Our target is a protein from Octopus that contains a UspA, or universal stress protein, domain. At the site we are interested in, a helix bearing both acidic and hydrophobic side chains lies beside a beta strand and a second helix. Our binder is a nanobody.

Here is the target: MAAAPESAAMESDQKDSRVIAIAIDERDVAESAFQWYLDNLQRKDDFVVLIHILEYPSILMPTVSVLQQILHEMDEKLDTVEERCKEHLQKLQIKGKFRTGAGKSGPLIVDIAKQERATMIVMGSKGRGHTRRTLMGSVSDFVVHHSPIPVLVYRPLNATGKH

And here is the starting design: QVQLVESGGGSVQPGESLRLSCQASGRTYLILSAAWYRQAPGKQRELVARIRLNGEKTYGDSAWGRFTISRDNTRNTVYLQMTSLNVEDTAVYYCNGKFLNIGRGFIRDEYWGRGTQVTVSS

In silico complex, binder last:
């Protein structure tokens, strides 16, 4: 992806190795499901697809200028996460790429994982900032129920000091 | 799919100017942002300039004051006007684009061109 020859070589290697789709949020790259995968599941020739979806509710009839501002802000936020993730993958010398979108996370994670022909989806049980009332994330519930691809859901025991 | 094709590269002498073009073709909904990167022999790829949907421009250190990025949305084309070129500007210049693709939600897809060579020699 970075250089045409280098990108082509990485894509060619994808045929013989696992493709691991990992759903991340902007603050959890090192402390979440990704880190657990690195510590416990990673194999030598894995190809990692980091997926980040910016949650956006349905947009009802915005003016053109409002829509353009929303898309601009989305693009900037995704760039920030992408830059951090690409740097992290490069530092760890992990073969991979970054995929992003905005909308409903569950459906988009499944769609992207299928497009990438992932052999496994790795994700957290819920994102950071969820209250105790939302002990199960709706995103992980959706992915588990709708994915044709094996799903590993990581549940940290001490993400907030409690379940 | 989207293809990005760069043009306008070539060999020039120090002090001369070049204008690079990057034409997007294929099925596109919206260019969210476009950028020019370059990679000189033995160096890492570096950002030269970026332009966003709202027209906001960002320049890398090597381009400051000499290069201008612009876009023509009616032609799906992004330009890099390079002036006061010097030998250190010799590199392969790559177009990068981030496009909105609409489906069950908004997916942002990234594409790279194959690059165009710029050579500055006396």
């Amino acid at each position: 992806m970075a250089a045409a020859p280098e990108s082509a070589a990485m894509e060619s290697d994808q045929k013989d190795s696992r493709v691991i789709a990992i759903a991340i949020d902007e603050r959890d790259v090192a402390e979440s499901a990704f880190q657990w995968y690195l510590d416990n599941l990673q194999r030598k020739d894995d190809f990692v697809v980091l997926i980040h979806i910016l949650e956006y509710p349905s947009i009802l009839m915005p003016t053109v200028s409002v829509l353009q501002q929303i898309l601009h802000e989305m693009d900037e936020k995704l760039d920030t996460v992408e830059e951090r993730c690409k740097e992290h993958l490069q530092k760890l010398q992990i073969k991979g790429k970054f995929r992003t979108g905005a909308g409903k996370s569950g459906p988009l994670i499944v769609d992207i994982a299928k497009q990438e022909r992932a052999t496994m989806i790795v994700m957290g049980s819920k994102g950071r900032g969820h209250t105790r009332r939302t002990l199960m994330g709706s995103v992980s519930d959706f992915v588990v129920h709708h994915s044709p691809i094996p799903v590993l859901v990581y549940r940290p025991l001490n993400a907030t000091g409690k379940h | 799919q989207v293809q990005l094709v760069e043009s306008g590269g070539g060999s020039v002498q120090p002090g001369e100017s070049l204008r690079l073009s990057c034409q997007a073709s294929g099925r596109t909904y919206l260019i969210l942002s476009a950028a020019w990167y370059r990679q000189a022999p033995g160096k890492q790829r570096e950002l030269v300039a970026r332009i966003r949907l709202n027209g906001e421009k960002t320049y890398g250190d090597s381009a400051w004051g000499r290069f201008t990025i612009s876009r023509d949305n009616t032609r799906n084309t992004v330009y890099l006007q390079m002036t006061s070129l010097n030998v250190e500007d010799t590199a392969v210049y790559y177009c990068n684009g981030k496009f909105l693709n609409i489906g069950r939600g908004f997916i942002r897809d990234e594409y790279w061109g194959r690059g165009t060579q710029v050579t500055v020699s006396s």

Numbering runs sequentially along each chain, and mutations are always in the binder. Every structure and change in binding here is a computational prediction, not an observation.

## Design 1

We begin with S33I/R104E, which is predicted to weaken binding. Isoleucine can rest against the target's D75 but cannot replace serine's hydrogen bond. In CDR3, reversing the charge at 104 removes a salt bridge to the target's D111. Either loss could matter, and we keep the starting design.

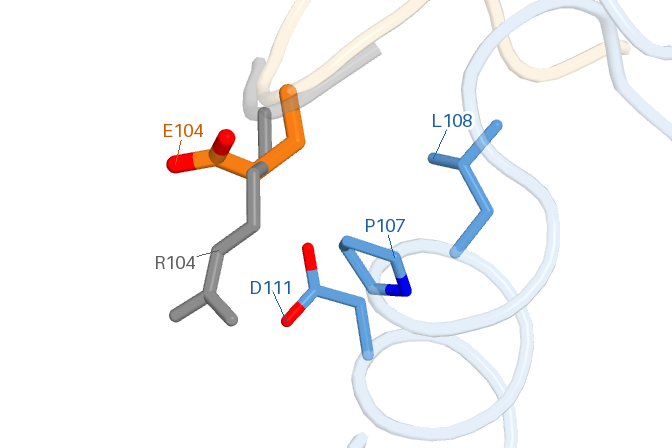
R104E, with the old side chain gray, the new one orange, and the target's P107, L108 and D111 blue. Each close-up shows one of several predicted models, with close polar atoms joined by dashes; a bond that most other predictions lack is treated as absent in the text.

## Design 2

F106Y/R108H ranks far worse than the start. Tyrosine keeps the backbone hydrogen bond to the target's A102 and adds packing. Histidine, however, gives up arginine's salt bridges to the target's D75, D79 and E82, probably the greater cost.

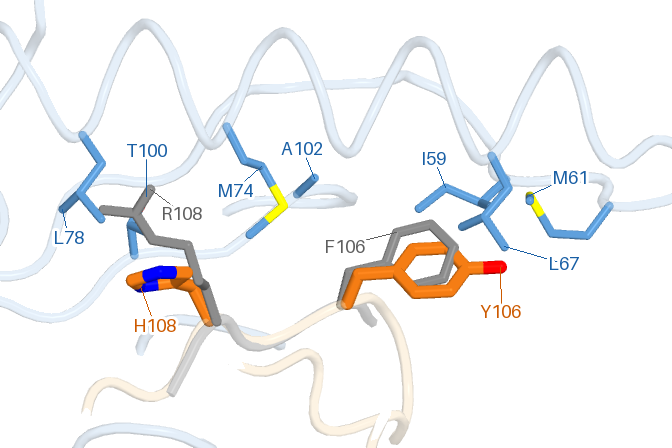
F106Y/R108H among the target's L67, M74, L78, T100 and A102.

## Design 3

L53I/D109E is predicted to be tolerated, ranking about level. In CDR2, I53 adds contact with the target's H72, while the longer acid at 109 loses the salt bridge to its R99. These may cancel, and we stay with the start.

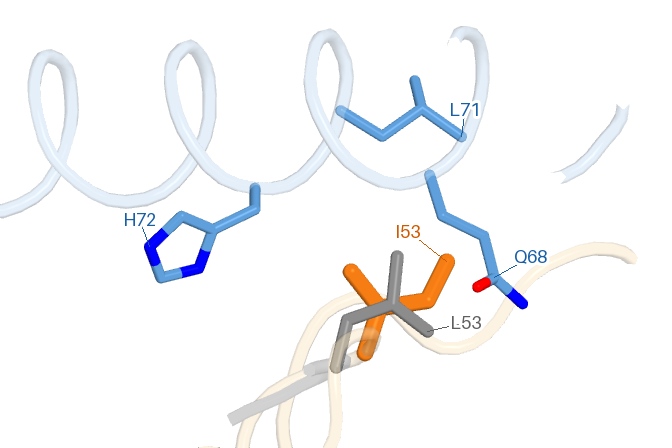
L53I beside the target's Q68, L71 and H72.

## Design 4

Next comes G105F/F106D, which is predicted to strengthen binding. Where glycine made little contact, F105 lies against the target's Y56 and L67, its backbone hydrogen-bonding to Y56. Position 106 trades its backbone bond with the target's A102 for contact with its L108.

The binder shifts, bringing its K98 to the target's D75 and L78, and its I107 to the target's L71. Moving the aromatic ring may seat CDR3 better on this hydrophobic surface, though we cannot credit either mutation alone. This becomes the best design so far, and we build on it.

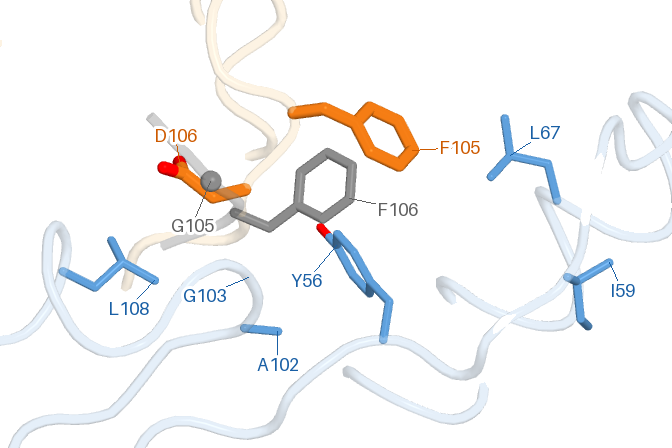
G105F/F106D with the target's Y56, L67, A102 and L108.

## Design 5

D106L/D109E is predicted to bind far more weakly. The binder shifts, and L106 takes up the backbone bond to the target's A102. E109 loses aspartate's salt bridge to the target's R99 and hydrogen bond to its T100, suggesting that the longer side chain fits this strand poorly.

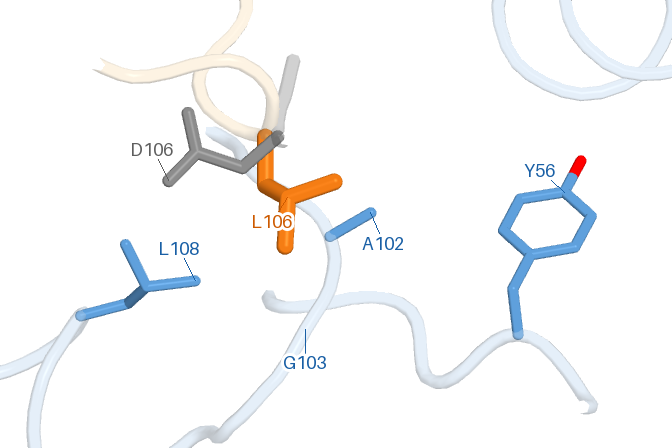
D106L near the target's Y56, A102, G103 and L108.

## Design 6

With K98R/D106L, the design ranks far worse. Lysine paired with the target's D75 and D79, whereas arginine keeps only D79. L106 again bonds to the target's A102, and in the shifted pose the binder's F105 stops packing against the target's Y56.

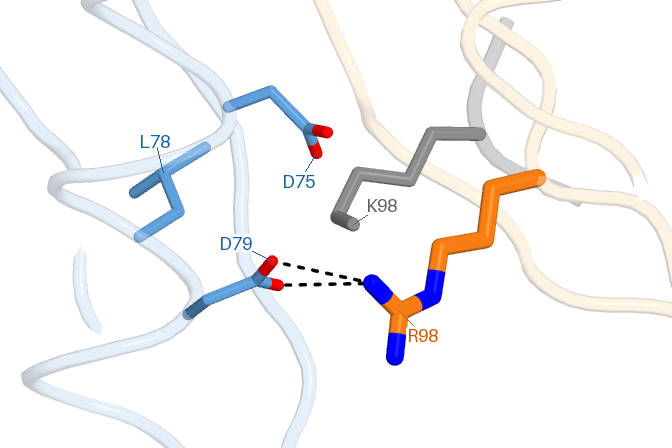
K98R facing the target's D75, L78 and D79.

## Design 7

L100F/D106L is predicted to be very damaging. F100 reaches beyond the target's L71 to its M74 and L78. But the pose moves as L106 meets the target's A102, and the binder's S33 and K98 lose their bonds to the target's D75. Extra packing apparently cannot compensate.

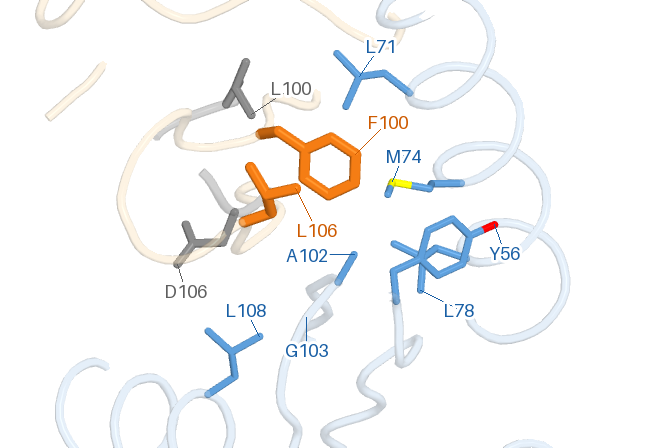
L100F/D106L among the target's L71, M74, L78, A102 and L108.

## Design 8

L53I/K98R is inferior by the score. Yet I53 gains contact with the target's H72, and R98 adds a salt bridge to its E82. The binder's I107 does leave the target's L78, but the contacts offer no clear explanation.

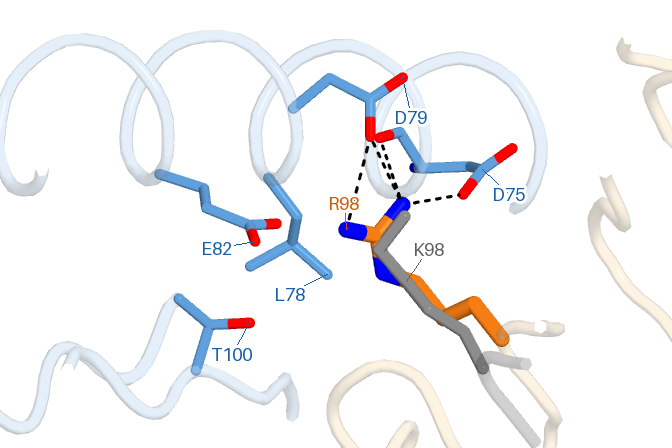
K98R with the target's D75, L78, D79, E82 and T100.

## Design 9

L53I/D106L is predicted to weaken binding. I53 settles against the target's L71 and H72, while L106 moves to its A102. The binder's K98 loses its bridge to the target's D75, and F105 its packing with the target's Y56, which may outweigh the gains.

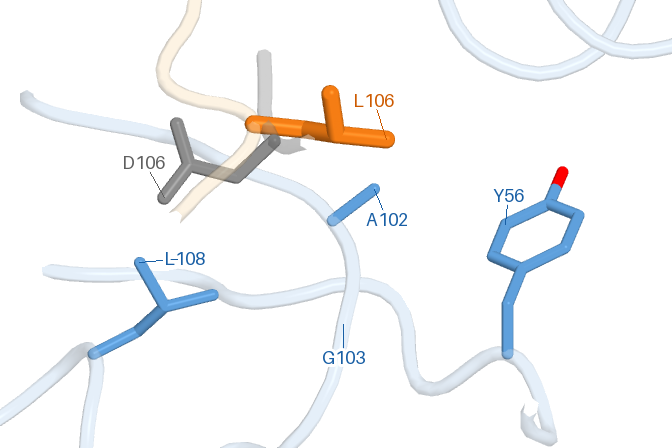
D106L beside the target's Y56, A102, G103 and L108.

## Design 10

Now take R52A/L53I, which ranks far worse. Alanine cannot make arginine's salt bridges to the target's D75 and D79, and the binder shifts. I53 touches more of the helix, but hydrophobic contact seems a poor substitute for paired charges.

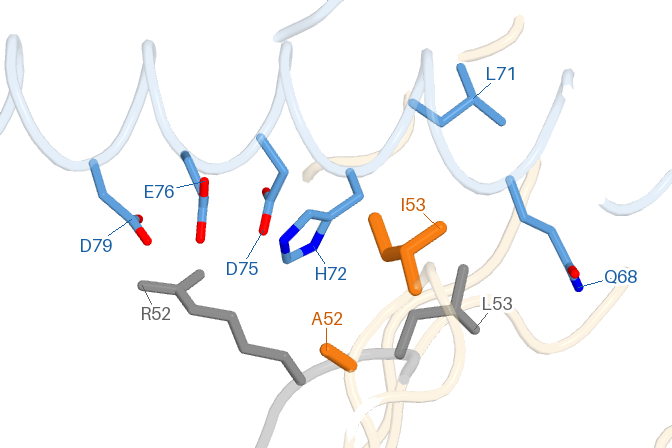
R52A/L53I along the target's Q68, L71, H72, D75 and D79.

## Design 11

R108K/D109L is predicted to weaken binding greatly. In the best design so far, R108 pairs with the target's D111, and D109 with the target's R99. Leucine cannot form a salt bridge, but this binder has no reliable placement, so we cannot read its new contacts.

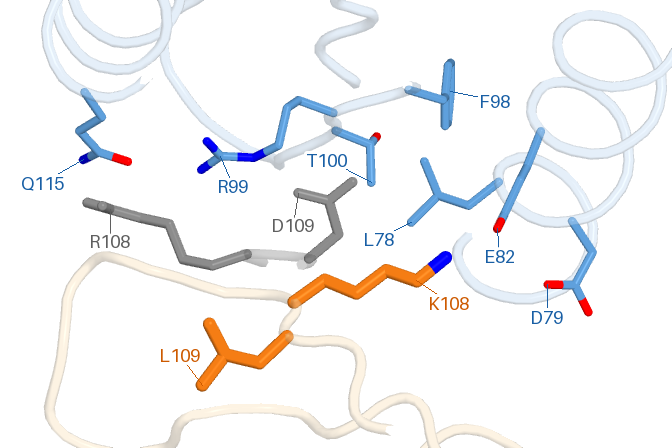
R108K/D109L with the target's E82, F98, R99 and T100.

## Design 12

K98N/F105M is far inferior by the score. Neutral asparagine replaces lysine's salt bridges with a hydrogen bond to the target's D79, and methionine finds no lasting contact where the ring had packed. The backbone bond to the target's A102 also slips from the binder's I107 to D106.

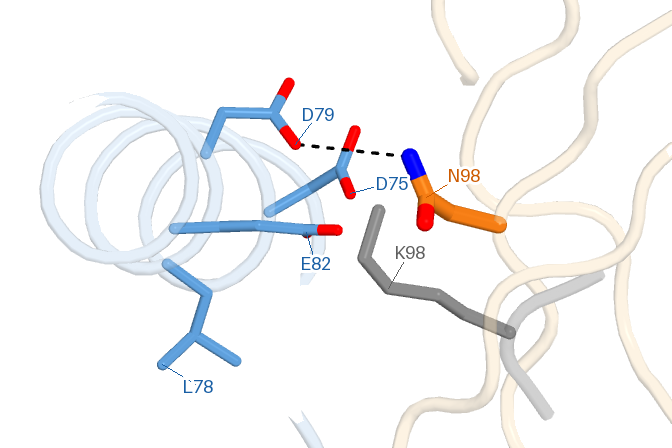
K98N facing the target's D75, L78, D79 and E82.

## Design 13

R52A/D106L is predicted to bind more weakly. Position 52 loses its bridges to the target's D75 and D79, and L106 bonds to the target's A102. The binder adopts a different pose, and either mutation could be responsible.

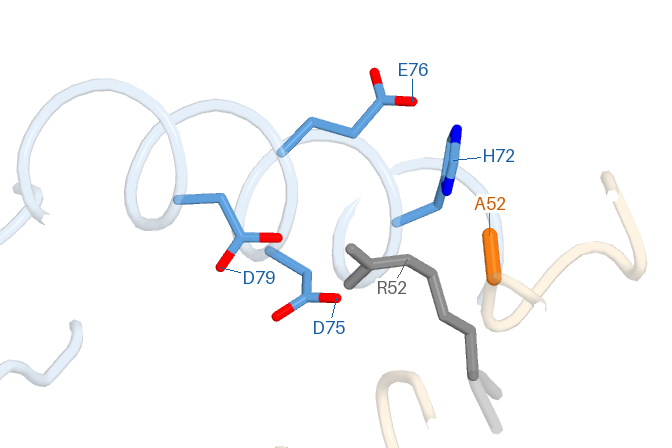
R52A near the target's H72, D75, E76 and D79.

## Design 14

S33R/E110Y ranks far worse. Previously, S33 hydrogen-bonded to the target's D75, and E110 lay against its R99. Arginine might crowd a space suited to serine, but the new pose is too uncertain to tell.

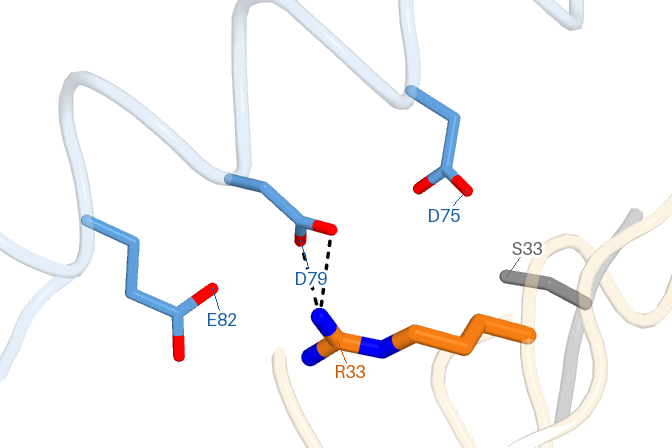
S33R with the target's D75, D79 and E82.

## Design 15

For L32Y/L100V, the prediction is much weaker binding. These leucines touched the target's D75 and L71, respectively. Enlarging one and shortening the other may spoil the fit, though there is no dependable pose to check.

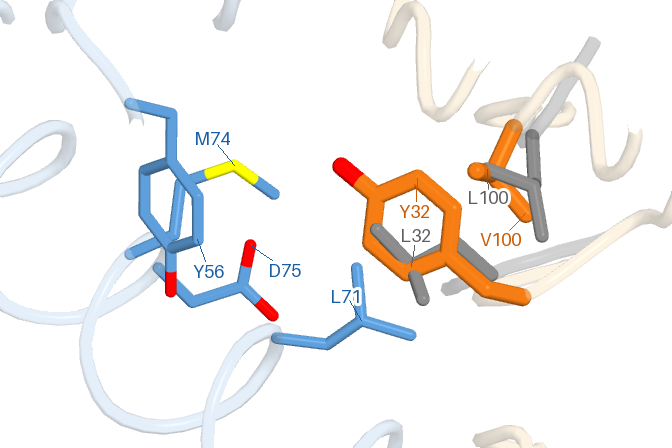
L32Y/L100V with the target's Y56, L71, M74 and D75.

## Design 16

K98R/F105G ranks worse. Arginine adds a bridge to the target's E82. Glycine keeps the backbone bond to the target's Y56 but has no ring to pack there or against its L67. That loss plausibly hurts, although K98R may contribute.

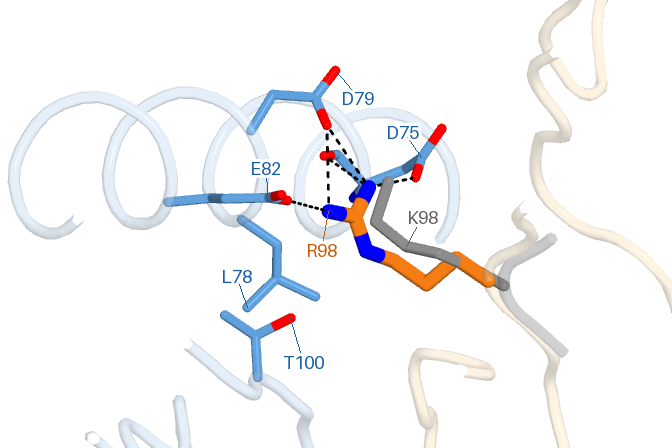
K98R beside the target's D75, L78, D79, E82 and T100.

## Design 17

R52A/E110D is predicted to be very damaging. The bridges from position 52 disappear again, and the binder sits differently. Position 110 leaves the target's R99 and brings its negative charge near the target's E82, where repulsion is likely.

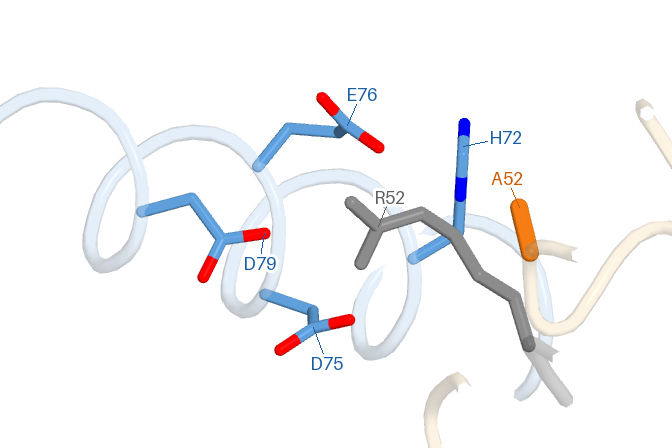
R52A facing the target's H72, D75, E76 and D79.

## Design 18

D109S/E110Q is predicted to bind more tightly. Serine gives up the salt bridge to the target's R99 but hydrogen-bonds to its E82 and T100, with backbone bonds along the strand. Glutamine also bonds to the target's E82 and packs against its F98 and R99. Neutral polar groups probably suit this acidic neighbourhood better than acids do. We keep both mutations.

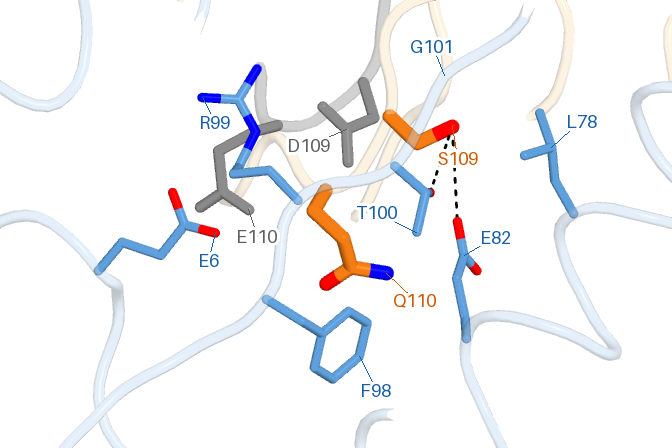
D109S/E110Q with the target's E82, F98, R99 and T100.

## What this target wants

The best design overall carries G105F/F106D/D109S/E110Q. It ranks far better than the start, and its interface is modelled with confidence.

Here is its sequence: QVQLVESGGGSVQPGESLRLSCQASGRTYLILSAAWYRQAPGKQRELVARIRLNGEKTYGDSAWGRFTISRDNTRNTVYLQMTSLNVEDTAVYYCNGKFLNIGRFDIRSQYWGRGTQVTVSS

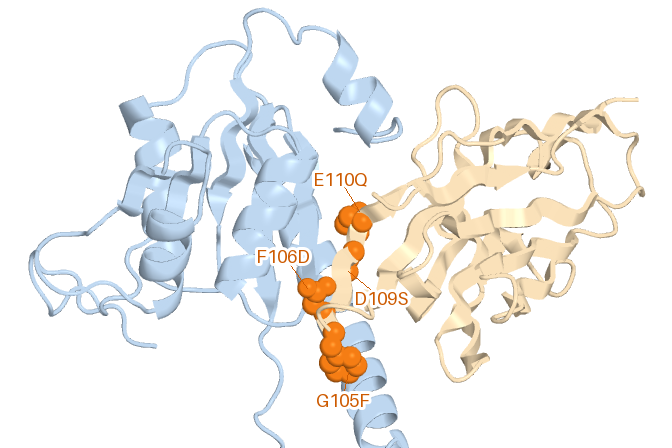
The whole final complex, with the target pale blue, the binder pale orange and the mutated side chains as orange spheres.

So what do the predictions favor? Because mutations came in pairs, these lessons are inferences. Opposite the target's acidic D75 and D79, they favor positive R52 and K98 on the binder, with small, polar S33 alongside. For the hydrophobic surface around the target's Y56, L67, L71 and L78, they favor an aromatic ring at binder position 105 and aliphatic L100 and I107.

Further along CDR3, they favor aspartate at 106, in a pose where I107 makes the backbone bond to the target's A102 and R108 pairs with the target's D111. Neutral hydrogen-bonding side chains at 109 and 110 then meet the target's E82 and the adjacent strand.

The predictions argue against leucine at 106, alanine at 52, arginine or asparagine at 98, bulk at 33, and losing the ring at 105. Added contacts alone are a poor guide, since several designs gain them and still rank worse.